How does an antibody grip a surface that is part grease, part charge and part bare backbone? This site on an Actinomycetes integrase combines a cluster of leucines, charged side chains of both signs and a tail of mostly small residues. Every structure and binding outcome here comes from computation, with nothing measured.

The target sequence: MREDAMTGRPQGMSREDLLTLPVAVDLETGNRALGLGRSKGYALAKRGQYPCKVLRLGNAYRVVTADLLELLGLAA

The starting antibody Fv: VH: QITLKESGPTLVKPTQTLTLTCTFSGFSVDEPNKVPSWIRQPPGKALEWLALITGNDFKQNNPSLKSRLTVTKDTSKNQVVLTMTNMDPVDTATYYCARTENGWVFDYWGQGTLVTVSS VL: DIQMTQSPSSLSTSVGDRVTITCRASQGISSNLAWYQQKPGKAPKLLIYEVSKLQSGVASRFSGSGSGTDFTFTISSLQPEDVATYFCQQDNDFPLTFGQGTKLEIK

The predicted pose of the binder on its target:
Amino acid sequence: MREDAMTGRPQGMSREDLLTLPVAVDLETGNRALGLGRSKGYALAKRGQYPCKVLRLGNAYRVVTADLLELLGLAA
Amino acid sequence: QITLKESGPTLVKPTQTLTLTCTFSGFSVDEPNKVPSWIRQPPGKALEWLALITGNDFKQNNPSLKSRLTVTKDTSKNQVVLTMTNMDPVDTATYYCARTENGWVFDYWGQGTLVTVSS
Amino acid sequence: DIQMTQSPSSLSTSVGDRVTITCRASQGISSNLAWYQQKPGKAPKLLIYEVSKLQSGVASRFSGSGSGTDFTFTISSLQPEDVATYFCQQDNDFPLTFGQGTKLEIK
């Protein structure tokens, strides 16, 4: 469990962590990378307004890592 | 040929809002890996990163200044604008625009503009 | 925030000498470390990124090494044009943070 007491919630992901992600990640991981809260991230994904490419599989969302890295200025 | 040029006031009074514009040429501010950024350096002190905005409008501000900073992008003019509210004499510094390459490191810098905050 | 601490704060040495500057991060940053040169009244210039990768157009006498928390910047043979302040920067975590600098002078 992540704490958010300080915004003591661990916010964002380091560049080290981002560069080791699998090719697609769940919405929670995408939200962490972008500094989004769970509710806001889900709402953006549901509205088709997530900041990077998201794949929808039934009721699940998958965030494409290559597009996430591009958004963050870390594409190869 | 890549150039970055800061423009804006060089003297502001305490409590005023600073607006600085960086005009880029030689690349588009919409390119994903070339991220426009603002960095400042108080006289004789270390550099302090302020903010960045990516080609896809992802933004990060230094949390120590987060409520005071707004960064925006104007693609049609190939410009990025920094707005910093409630200026104080401690904010006196040279303000640089820069862009990233190869991660979050800055390969090109503007010449910088000294902004003095005094009554 | 990750603090970057450089040593020494200043250094005076002779043309042709080997120069070594260190940078320590307050927590692990992997290899996400860059080095800059700044001359008086000028904007910084990127020399090295990702610890040891030389930026295009930068002389080969500049090099870097290290990982984790301890990093070293080296000028193999000091030239007169290398008089400047040198500083490190971590790009592992936001906020991006810089070392306080090392002022390099010639005796």

Numbering is sequential along each chain. Antibody residues carry HC (heavy chain) or LC (light chain); unprefixed residues belong to the target. Each design is built on, and compared with, the best so far, called the template.

Q: HC Asn33 lies against Ala75 and hydrogen-bonds to its backbone, HC Val35 grazes Gly73, and HC Val105 has no steady contact. Do HC Asn33Gly, HC Val35Asn and HC Val105Tyr compromise predicted binding?

A: No, they improve it greatly, and this becomes the template. HC Gly33 only brushes the tail and HC Tyr105 skims Arg15, but HC Asn35 hydrogen-bonds to the Gly73 backbone, and three other HC residues gain tail contacts. The tail probably seats better, though no single edit can take the credit.

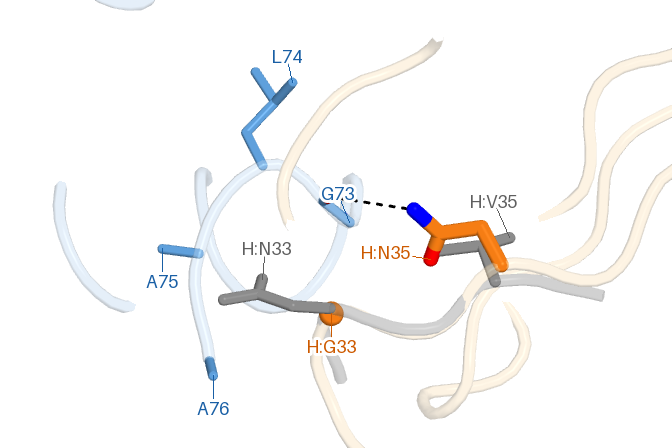
HC Asn33Gly and HC Val35Asn beside Gly73 to Ala76, with old side chains gray, new ones orange and target residues blue. In every panel, a dashed line is a polar contact in that particular model; some don't hold up in repeat predictions, and the text doesn't count them.

Q: HC Asn56 rests on Leu71. Is HC Asn56Arg likely to reinforce the interaction?

A: No, it is likely left about as is, and the template stays. The arginine adds salt bridges to Asp67 and Glu70 and a hydrogen bond to the Pro51 backbone. The cost of stripping water from those charges may cancel the gain.

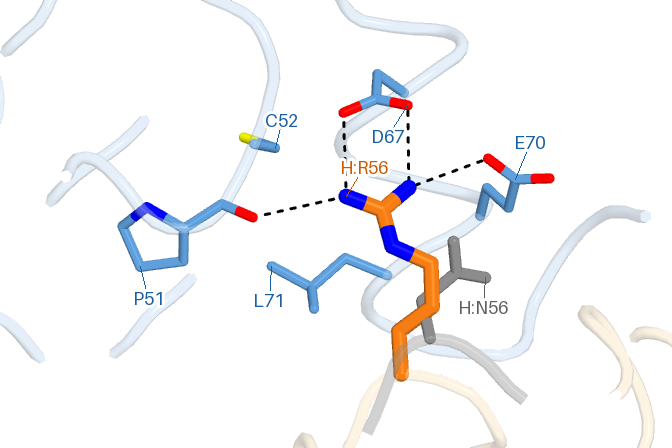
HC Asn56Arg with Pro51, Asp67, Glu70 and Leu71.

Q: LC Asp91 forms a salt bridge with Arg15. True or false: LC Asp91Asn would cost some predicted binding.

A: True, and the loss is large. Asparagine is similar in size but hardly touches Arg15, suggesting that the negative charge is what counts.

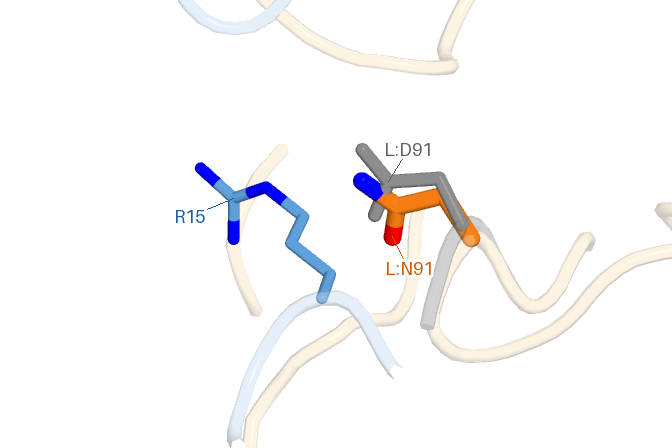
LC Asp91Asn next to Arg15.

Q: HC Asn102 touches Ala75 and hydrogen-bonds to the Ala76 backbone, HC Gly103 bonds backbone to backbone with Gly73, and LC Asp91 pairs with Arg15. Would a design with HC Asn102His, HC Gly103Ile and LC Asp91Ser bind less well?

A: Yes, far less well in the prediction, which yields no reliable pose. Losing the charge at LC 91 could be enough, but the edits cannot be separated.

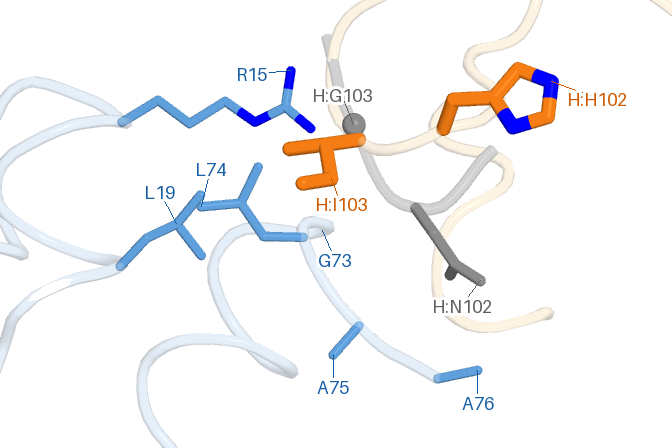
HC Asn102His and HC Gly103Ile laid onto the template's pose, near Arg15 and Gly73 to Ala76.

Q: Does HC Asn102Val alone, replacing the residue that holds Ala75 and Ala76, compromise modelled binding?

A: Yes, severely, and the antibody's placement is uncertain. Valine's branched, nonpolar side chain cannot hydrogen-bond, so the tail may lose an anchor.

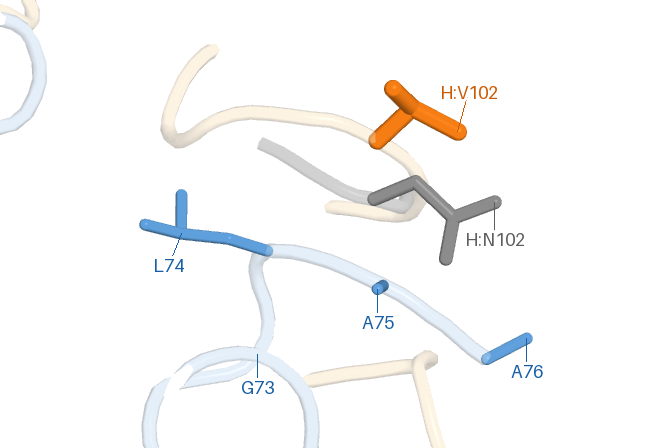
HC Asn102Val overlaid on the template's pose, beside Gly73 to Ala76.

Q: HC Gly103 bonds to Gly73, HC Tyr105 skims Arg15, and LC Asn32 hydrogen-bonds to Arg15. Are HC Gly103Phe, HC Tyr105Thr and LC Asn32Tyr likely to strengthen the interaction?

A: No, it is likely about the same, so the template stands. LC Tyr32 spreads across Arg15, Glu16 and Leu19, HC Phe103 trades the Gly73 bond for contact with Arg15, and HC Thr105 has no steady partner. Gains and losses plausibly balance.

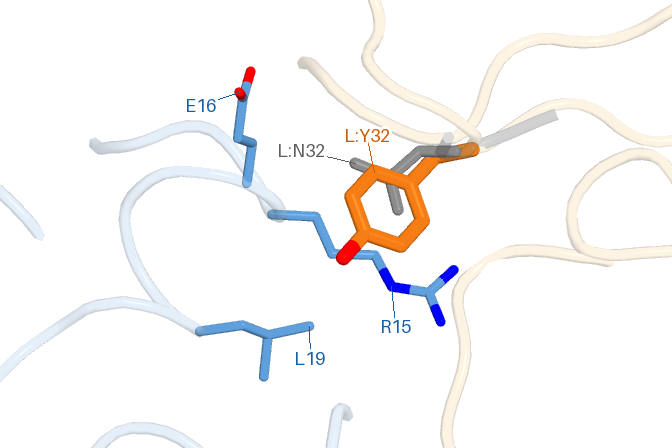
LC Asn32Tyr with Arg15, Glu16 and Leu19.

Q: HC Asn56 touches Leu71, while HC Asn102 and HC Gly103 bond to the tail's backbone. True or false: HC Asn56Lys, HC Asn102Leu and HC Gly103His would weaken computed binding.

A: True, by a wide margin. HC Lys56 meets Glu70 and Leu71, and HC Leu102 lies against Ala75 and Ala76, but HC His103 makes only glancing contacts. Both tail hydrogen bonds vanish, and nonpolar contact seems a poor substitute.

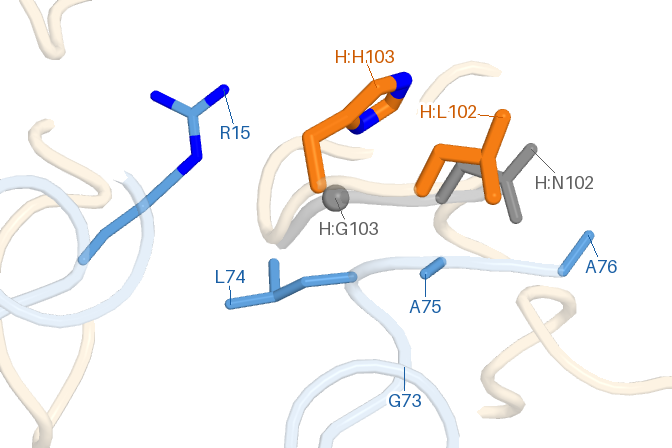
HC Asn102Leu and HC Gly103His near Arg15 and Gly73 to Ala76.

Q: HC Pro32 touches Glu70 and Ala76, HC Phe58 covers Leu34, Leu71 and Leu72, and HC Gly103 bonds to Gly73. Would a design with HC Pro32Ala, HC Phe58Ile and HC Gly103Ala bind less well?

A: No, it is predicted to bind about as well, and the template is kept. Both alanines preserve the old contacts, while HC Ile58 reaches only Leu71. Apparently a smaller hydrophobic group can serve there.

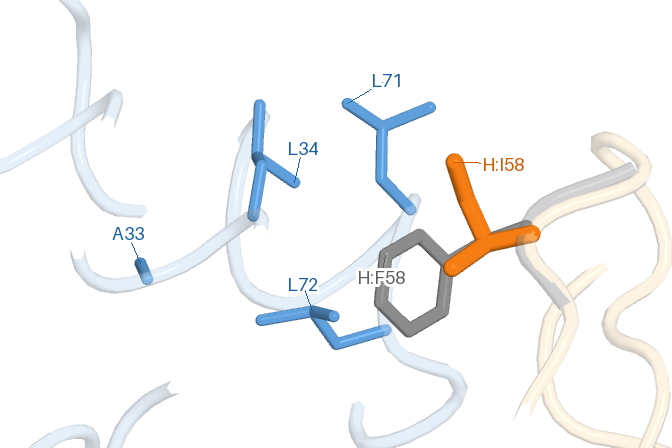
HC Phe58Ile facing Leu34, Leu71 and Leu72.

Q: HC Thr54 hydrogen-bonds to the Leu71 backbone and nestles against Leu72 and Gly73; HC Pro32 touches Glu70 and Ala76, and HC Asn56 touches Leu71. Do HC Pro32Val, HC Thr54Phe and HC Asn56Lys compromise predicted binding?

A: Yes, badly. HC Phe54 meets both leucines without the hydrogen bond, HC Val32 keeps only Glu70, and HC Lys56 disengages. HC Asn35 also loses Gly73, so the bulky ring may be displacing the tail.

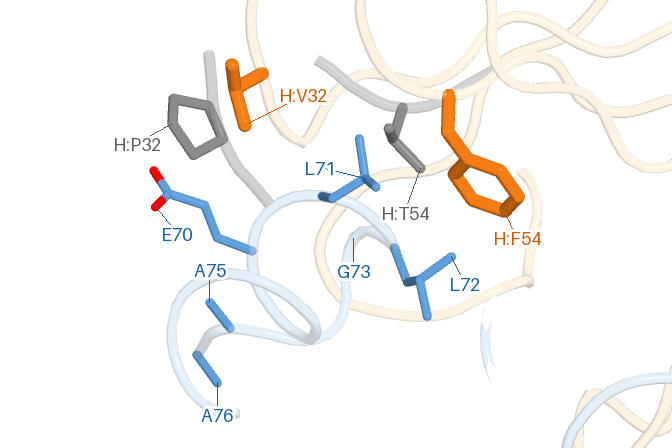
HC Thr54Phe and HC Pro32Val with Glu70, Leu71, Leu72 and Gly73.

Q: LC Asn32 sits against Arg15 and hydrogen-bonds to it. Is LC Asn32Trp likely to reinforce the interaction?

A: Yes, likely reinforced, and this is the new template. Tryptophan covers Arg15, Glu16 and Leu19 and hydrogen-bonds to Glu16. Nearby, LC Ser30 gains a bond to Glu16 and the HC Asn102 backbone gains one to Arg15. A broad ring seems to suit this helix face.

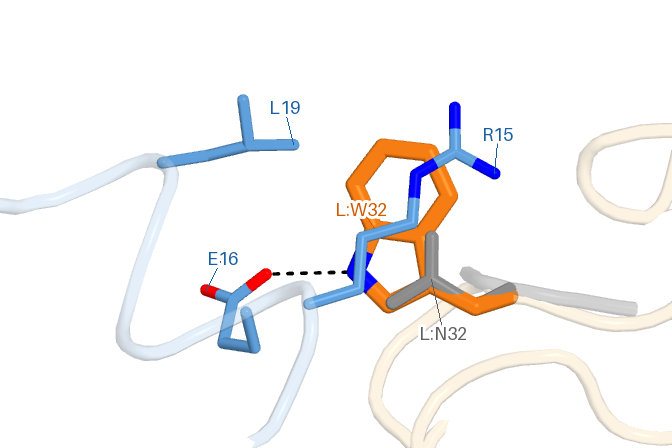
LC Asn32Trp alongside Arg15, Glu16 and Leu19.

Q: HC Pro32 touches Glu70 and Ala76, HC Gly103 bonds to Gly73, and LC Trp32 covers Arg15, Glu16 and Leu19. True or false: HC Pro32Arg, HC Gly103Phe and LC Trp32Asp would cost some modelled binding.

A: True, much is lost, and no trustworthy pose emerges. HC Phe103 is tolerated in an earlier combination, so suspicion falls on the new charges, particularly an aspartate replacing the ring beside acidic Glu16.

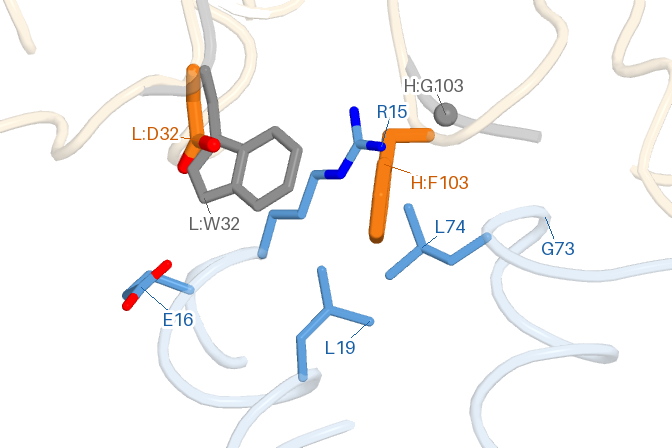
HC Gly103Phe and LC Trp32Asp placed on the template's pose, near Arg15, Glu16, Leu19 and Gly73.

Q: HC Thr54 bonds to the Leu71 backbone, HC Asn56 leans on Leu71, and LC Asp93 grazes Ser14. Would a design with HC Thr54Tyr, HC Asn56Gln and LC Asp93Asn bind less well?

A: Yes, weaker binding is expected. HC Tyr54 contacts Leu71 and Leu72 without the bond, HC Gln56 loses steady contact, and LC Asn93 still grazes Ser14. Again a ring at HC 54 coincides with HC Asn35 losing its Gly73 bond, which suggests crowding.

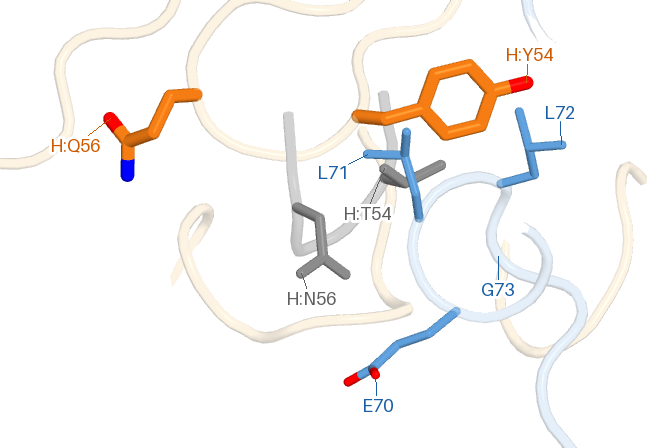
HC Thr54Tyr and HC Asn56Gln beside Glu70 to Gly73.

Q: HC Asn102 holds Ala75, Ala76 and Arg15, HC Tyr105 skims Arg15, and LC Asn92 bonds to the backbones of Arg15 and Glu16. Do HC Asn102Arg, HC Tyr105Asp and LC Asn92Ser compromise computed binding?

A: Yes, they do. HC Arg102 and LC Ser92 keep only their backbone bonds to Arg15, HC Asp105 finds no steady partner, and HC Gly103 releases Gly73. A looser hold on the tail probably contributes.

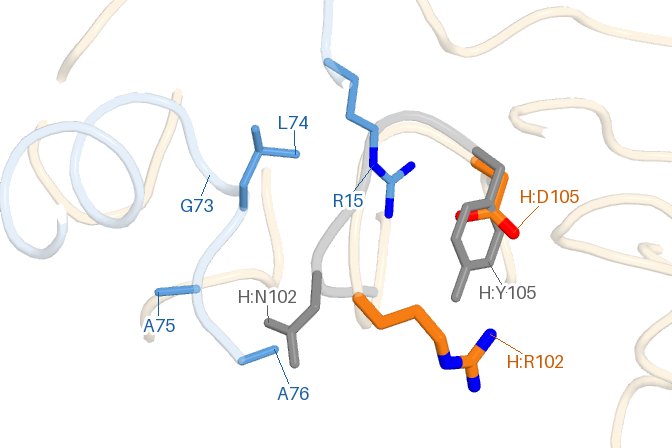
HC Asn102Arg and HC Tyr105Asp with Arg15 and Gly73 to Ala76.

Q: HC Asn56 rests on Leu71, HC Thr100 has no lasting contact, and LC Trp32 spans Arg15, Glu16 and Leu19. Are HC Asn56Arg, HC Thr100Ser and LC Trp32Tyr likely to strengthen the interaction?

A: Yes, likely strengthened, and this takes over as the template. HC Arg56 forms salt bridges with Asp67 and Glu70, LC Tyr32 keeps the helix contacts minus the Glu16 hydrogen bond, and HC Ser100 stays off the target. Since the arginine alone makes little difference on an earlier template, the contacts do not fully explain the gain.

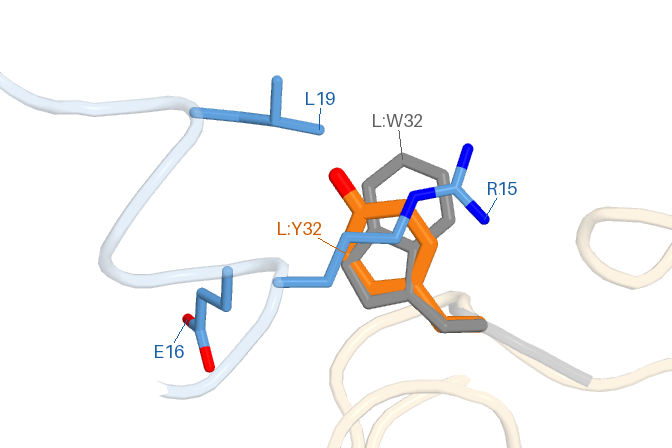
LC Trp32Tyr with Arg15, Glu16 and Leu19.

Q: HC Thr54 bonds to the Leu71 backbone and touches Leu72 and Gly73. True or false: HC Thr54Met would cost some predicted binding.

A: True, a great deal. Methionine touches only Leu72, and HC Arg56 loses both salt bridges. As with the rings, a larger side chain apparently cannot replace threonine's short, well-placed hydroxyl.

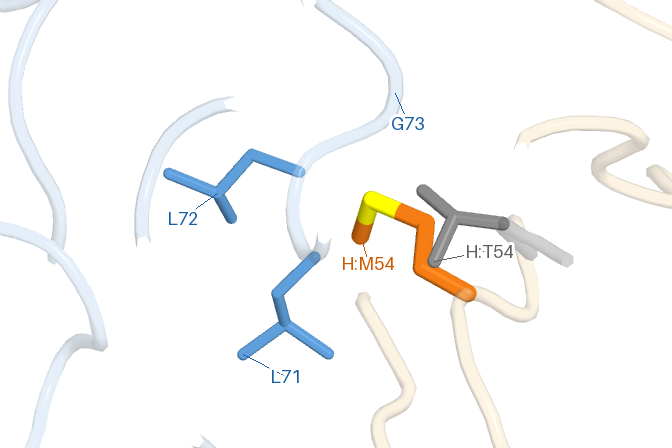
HC Thr54Met beside Leu71, Leu72 and Gly73.

The best design carries HC Asn33Gly, HC Val35Asn, HC Asn56Arg, HC Thr100Ser, HC Val105Tyr and LC Asn32Tyr. It has a confidently modelled interface and is predicted to bind far better than the start.

Its sequence: VH: QITLKESGPTLVKPTQTLTLTCTFSGFSVDEPGKNPSWIRQPPGKALEWLALITGRDFKQNNPSLKSRLTVTKDTSKNQVVLTMTNMDPVDTATYYCARSENGWYFDYWGQGTLVTVSS VL: DIQMTQSPSSLSTSVGDRVTITCRASQGISSYLAWYQQKPGKAPKLLIYEVSKLQSGVASRFSGSGSGTDFTFTISSLQPEDVATYFCQQDNDFPLTFGQGTKLEIK

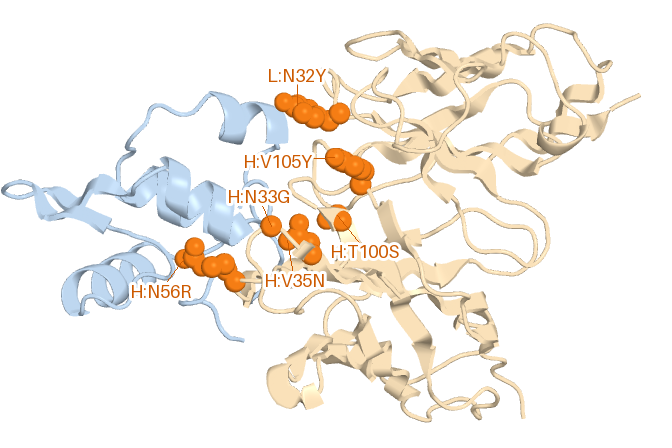
The whole final complex, with the target pale blue, the antibody pale orange and side chains that differ from the start as orange spheres.

So what does this target want? Along its backbone from Leu71 to Ala76, the predictions favor compact hydrogen-bonding partners: HC Thr54, HC Asn102 and probably HC Asn35. Around Arg15, they favor a negative charge at LC 91 and an aromatic ring at LC 32 that also reaches Glu16 and Leu19.

Hydrophobic contact comes from HC Phe58, where isoleucine seems tolerated, and from the never-edited HC Trp104, which spans Arg15 and Leu74. HC Arg56 complements Asp67 and Glu70 but shows no clear benefit alone. The predictions argue against adding bulk at HC 54, replacing the asparagine at HC 102 or neutralizing LC 91.